Q: The target is a GyrI-like domain-containing protein from Bacillota: MKTRIVDLPKINIVGVKKRVRMQYEGVNNEIEELANSITNIQKEEMNNLQNIEPKEIVNVSYDADDNFIKEEGYLTHMIGVITTENNISDQLDVINIDESKWIVFENEGKFPKVLQDTYAKIYSEWLPETEYKLANVPMFSFTKFN

The starting minibinder is: MSFSYRELRGQRVRLPAFIALDDFKRLEAAEDPEEREAEQRRQIRKSIRAALNEFPSFAEDNPEAYERMRRLLEAL

A: All structures and binding changes here are computational predictions, unconfirmed by measurement.

Q: Binder L21 rests against target K101, W102, I103 and Y132, while binder E60 hydrogen-bonds to target G26. Would you expect L21W/E60N to help engagement?

A: No, it is predicted to hinder it. Tryptophan shifts from target W102 toward L127 and L134, and asparagine loses the hydrogen bond. Either could be responsible. The start remains the working design.

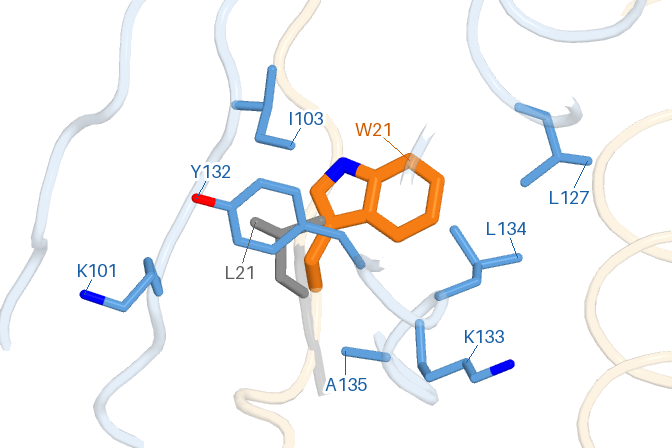
L21W near target I103, L127 and Y132, with the old side chain gray, the new orange and target residues blue. The close-ups each come from a single predicted structure, whose polar contacts are dashed; the text follows the consensus of the predictions, so the two can differ.

Q: What's the outcome of Q43S/E54F/R70M/L72T? The original residues contact target N136, Y119, Y24 and Y123, respectively.

A: No meaningful shift is predicted, so it is not kept. Phenylalanine trades a hydrogen bond to target Y119 for packing against N59, H77 and L115, while serine mostly leaves N136. Gains and losses may cancel.

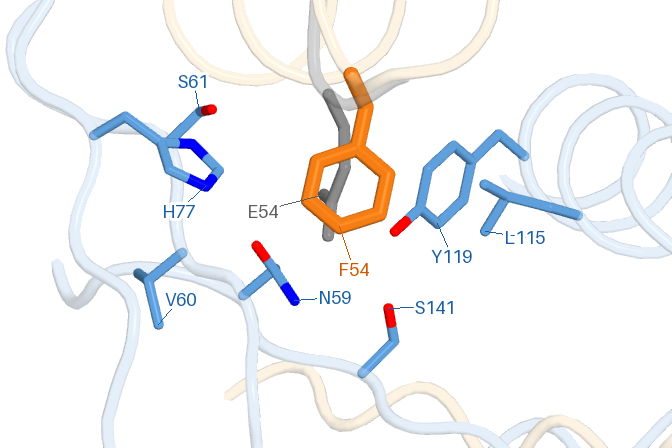
E54F near target H77, L115 and Y119.

Q: Is binding enhanced by A20V/L21F/R49K/D61A? These positions touch target W102, I103, Y24 and P112, respectively.

A: No, predicted binding is diminished, and the candidate is dropped. Positions 20 and 21 lose their backbone hydrogen bonds to the target, lysine loses the bond to target Y24, and alanine scarcely reaches P112. Loosened pairing at the end of the binder's strand may contribute.

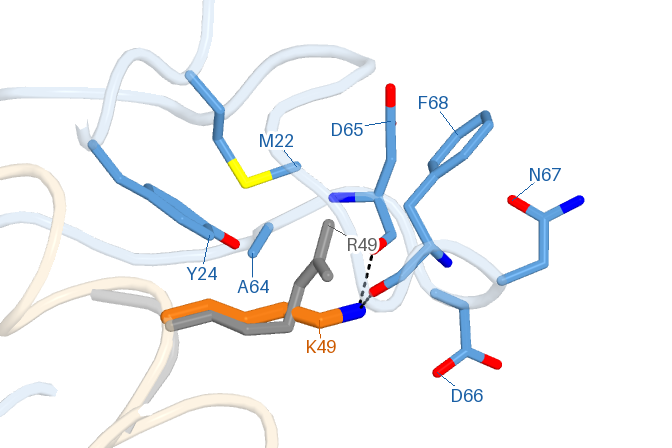
R49K near target M22, Y24 and D65.

Q: Binder Y5 lies against target N59 and F111, and binder I19 against F105, I122 and M139. Is Y5R/I19R a help, a hindrance or neither?

A: A predicted help, and it becomes the working design. Binder R5 keeps the same partners, while R19 meets target L134 and M139 and hydrogen-bonds to the V137 backbone. Arginine's long stem can pack while its tip bonds, though neither substitution is isolated.

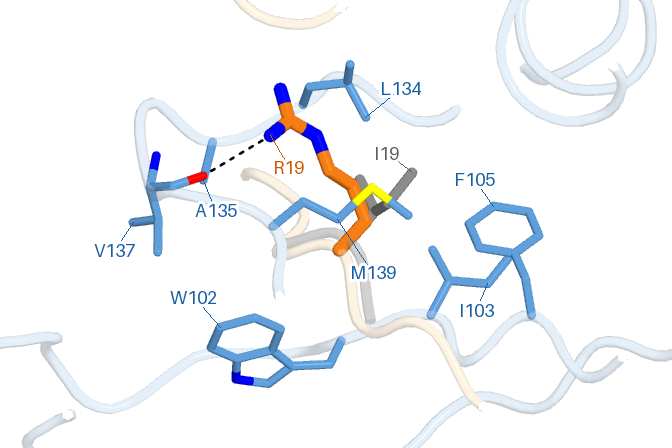
I19R near target L134, V137 and M139.

Q: Does P16Y/D22L/S47Q/A50F disrupt association? The originals touch target F142, K133, Y123 and S61, respectively.

A: No, the prediction favors association, and all four carry forward. Tyrosine adds target V104, E106 and K144; phenylalanine adds Y62, A64, L75 and M139. Glutamine hydrogen-bonds to target Y123, and leucine keeps aspartate's contacts. The larger side chains probably cover surface previously left open.

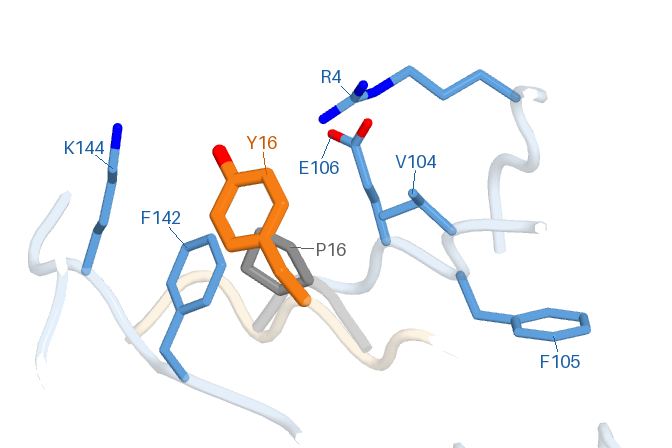
P16Y near target V104, F142 and K144.

Q: Binder M1 touches target N47 and I57, and binder L15 touches L115 and T118. Should M1L/L15V help engagement?

A: Yes, it should, and this becomes the working design. Binder L1 keeps methionine's partners, while V15 packs against target N107, V114, L115 and T143. Valine's branched shape suits strands and may fit better here, but the credit cannot be divided.

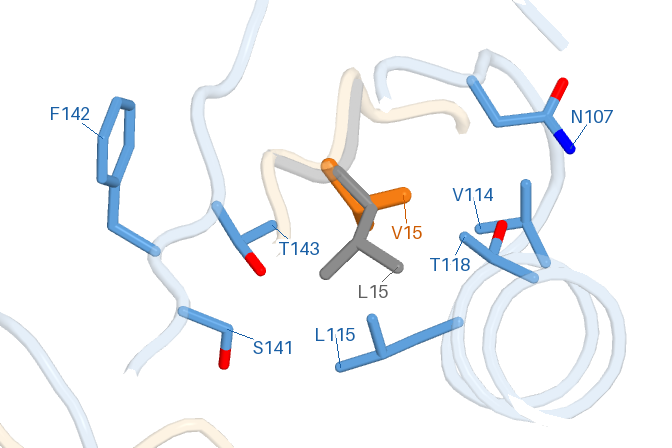
L15V near target V114, L115 and T143.

Q: Binder A20 sits against target W102 and V137, and binder L72 against Y123. What comes of A20S/L72V?

A: No real change is predicted, so neither is adopted. Serine adds a hydrogen bond to the target K101 backbone, and valine shifts to S124. The new bond may merely replace one with water.

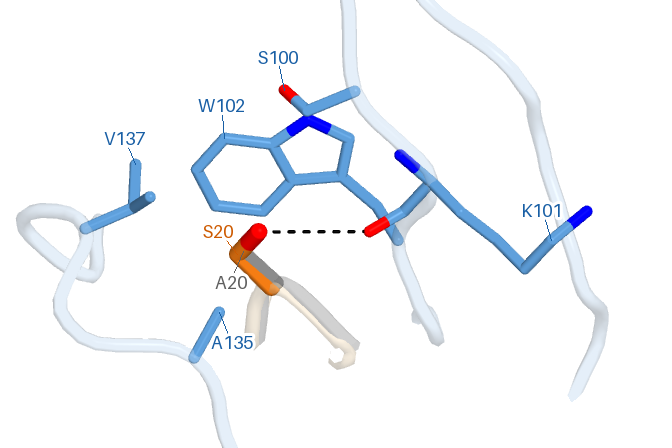
A20S near target K101, W102 and V137.

Q: Is binding enhanced by Q11R/A20S? Binder Q11 pairs with the target F111 backbone and touches F145, and A20 still meets W102.

A: No, predicted binding is essentially unaltered, and the working design stands. Arginine preserves those contacts, and serine again bonds to target K101. Position 11 may act mainly through its backbone.

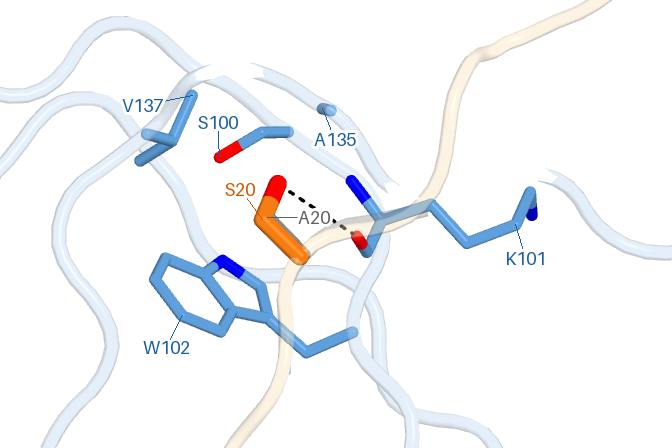
A20S near target S100, K101 and W102.

Q: What's your verdict on L1F/F3Y/F24L/E39L? The first three originals touch target I57, M46 and Y132, respectively, and binder E39 only grazes N136.

A: Neither help nor hindrance is predicted, and it is set aside. Tyrosine keeps phenylalanine's partners, while the other three make little or no contact, suggesting those positions are peripheral.

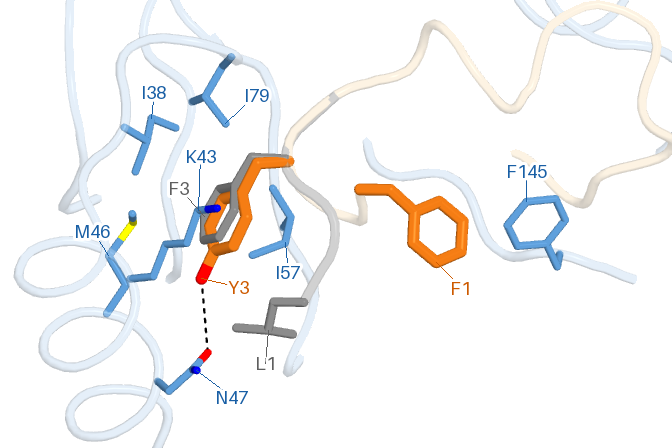
F3Y and L1F with target I38, M46 and I57.

Q: Binder R19 now hydrogen-bonds to target Y123, and binder Q43 to N136. Does R19L/Q43V disrupt association?

A: No, it is predicted to be unaffected, and the working design stays. Both bonds go, but leucine packs among target F105, I122, Y123, L134 and M139, and valine still touches N136. Nonpolar contact may compensate.

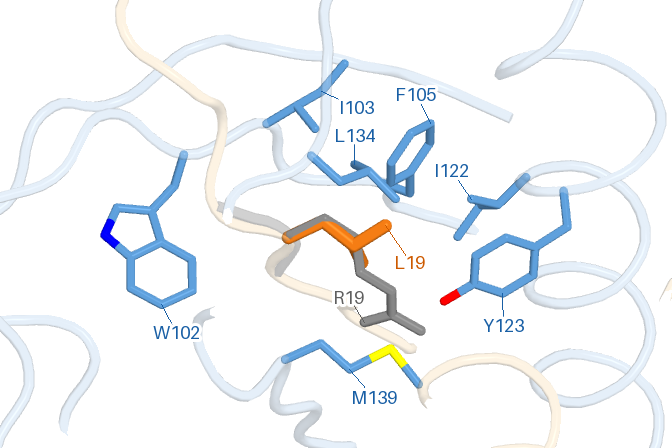
R19L near target F105, I122 and Y123.

Q: Binder E37 forms a salt bridge with target K133, and binder Q43 bonds to N136. Would you expect E37Q/Q43H to help?

A: No, it is expected to hinder engagement severely and is rejected. No reliable bound arrangement emerges, so new contacts are unknown. Earlier candidates tolerate serine or valine at 43, which casts suspicion on the lost charge, though histidine could also fit poorly.

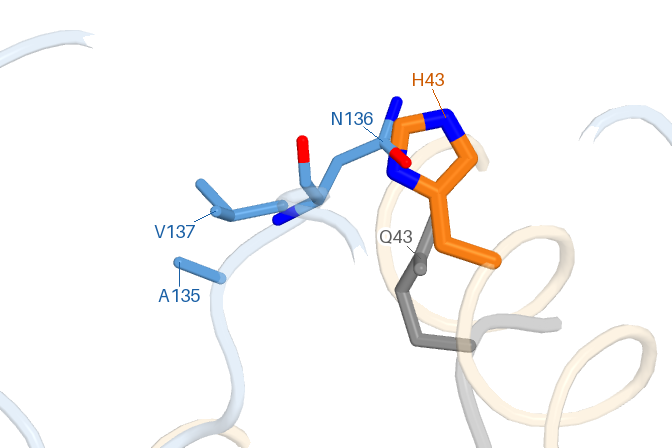
Q43H, laid onto the earlier design's pose, near target A135, N136 and V137.

Q: Binder P56 makes a backbone bond with target N28, and binder M69 lies on Y119, A120 and Y123. What follows from P56F/M69H?

A: A large predicted reduction, so it is discarded. Phenylalanine reaches target Q23, Y24 and E25, but binder R49 and N53 lose contacts with Y24, and histidine leaves Y123. Removing proline may reshape the loop, or methionine's packing may be missed.

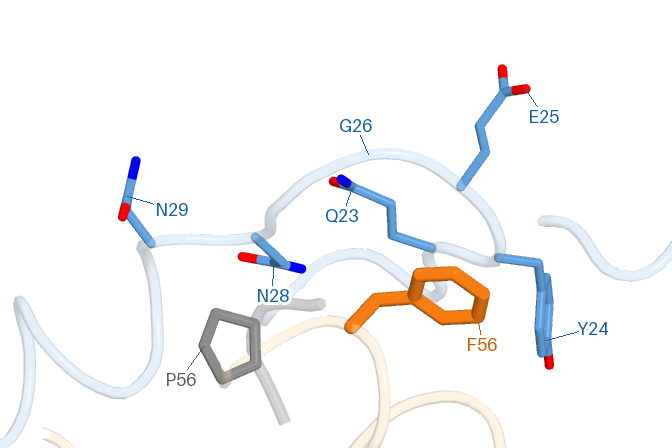
P56F near target Q23, Y24 and E25.

Q: Is binding enhanced by F3W/Q11R? Binder F3 nestles among target I38, K43, M46, I57 and I79, and Q11 touches F145.

A: No, it is essentially unaltered in the prediction and is not retained. Tryptophan swaps target I79 for V81, binder L1 loses contact, and arginine keeps glutamine's partners. The site around position 3 seems to accept various aromatics.

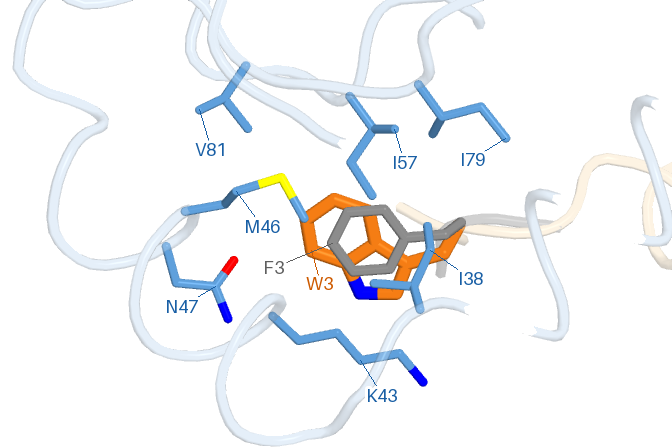
F3W near target M46, I57 and V81.

Q: Binder L1 touches target N47 and I57, and E37 pairs with target K133. How do you judge L1M/E37R?

A: A major predicted hindrance, with no trustworthy placement of the binder, so it is dropped. Earlier designs accommodate methionine at 1, making the charge reversal beside target K133 the likelier cause.

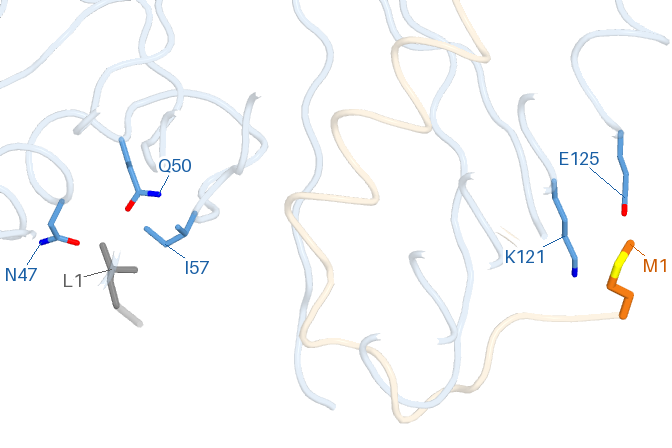
L1M, laid onto the earlier design's pose, near target N47 and I57.

Q: Binder E54 hydrogen-bonds to target Y119 and S141, and P56 to the N28 backbone. Does E54H/P56Y disrupt association?

A: Yes, modelled association weakens, and the working design holds. Histidine bonds to target S61 instead, and tyrosine loses the N28 bond. Since an earlier candidate tolerates E54F, replacing proline is the stronger suspect.

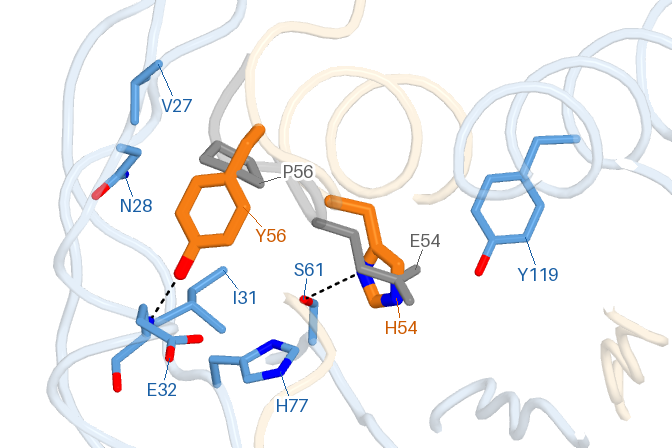
E54H and P56Y near target N28, S61 and Y119.

Q: Should R14Y/F18G/A20K/R68Q help? Binder R14 and R68 form salt bridges with target E108 and E125, F18 lies among W102, V104, F140 and F142, and A20 touches W102.

A: No, predicted binding falls sharply, and it is rejected. Both bridges vanish, glycine keeps only a backbone bond, and lysine brings bulk beside target W102. Emptying the aromatic site is plausibly costly, but is not isolated.

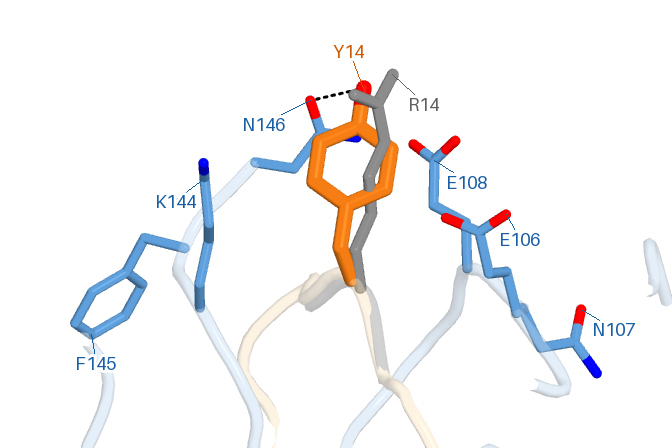
R14Y near target E108, K144 and N146.

Q: What about L21F/E39Y/Q47M/D61N? Binder L21 touches target I103, E39 grazes N136, and Q47 and D61 hydrogen-bonds to Y123 and Q116, respectively.

A: A large reduction is predicted, so none carries forward. Phenylalanine adds contact with target I5 and tyrosine makes almost none. Both hydrogen bonds disappear, as do three elsewhere, which may outweigh the added packing.

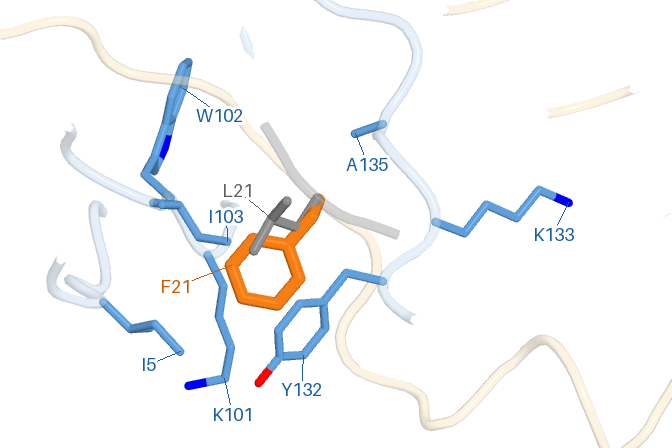
L21F near target I5, W102 and Y132.

Q: Is binding enhanced by L8G/A17V/F18N/L21P? The originals contact target F111, the F105 backbone, F140 and I103, respectively.

A: No, it is greatly diminished in the prediction and is discarded. Glycine and proline lose their packing, valine pairs with target I103 instead of F105, and asparagine moves toward S100. The strand appears to slip out of register, perhaps because its nonpolar anchors are gone and proline cannot donate a backbone hydrogen bond.

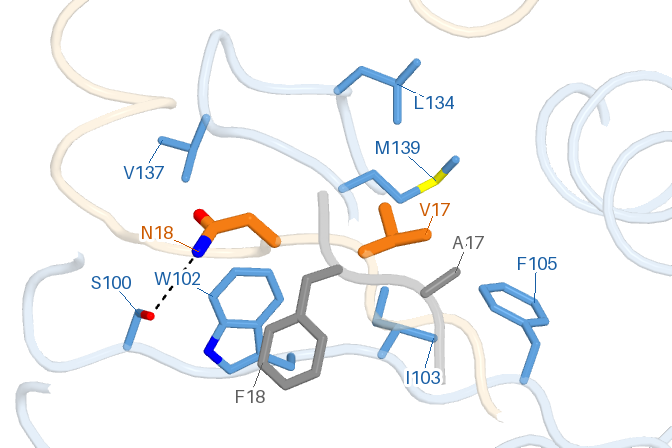
F18N and A17V near target S100, I103 and F105, with the old binder laid onto the new pose.

Q: Which design is best overall?

A: The one carrying M1L/Y5R/L15V/P16Y/I19R/D22L/S47Q/A50F, predicted to bind far better than the start: LSFSRRELRGQRVRVYAFRALLDFKRLEAAEDPEEREAEQRRQIRKQIRFALNEFPSFAEDNPEAYERMRRLLEAL

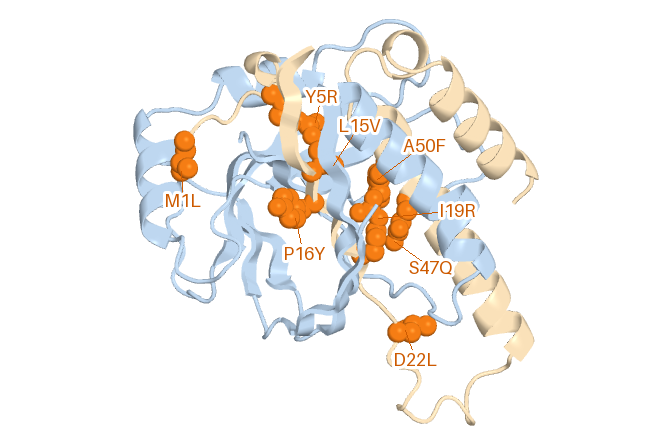
The final complex, with the target pale blue, the binder pale orange and side chains differing from the start as orange spheres.

Q: What does this target want from a binder?

A: The predictions favor a strand at binder positions 10 to 20, paired by its backbone with target strands on both sides. Along it they favor valine at 15, aromatics at 16 and 18, a small residue at 20, and arginine or leucine at 19, flanked by leucines at 8 and 21. Elsewhere they favor aromatics at 3 and 50, glutamine at 47, proline at 56, methionine at 69, and charges matching the target: binder E37 for K133, R14 for E108 and R68 for E125.

Because substitutions come in groups, individual roles remain inferences. The predictions argue against removing the acid at 37, stripping the side chain at 18, or placing aromatics at 21 or 56.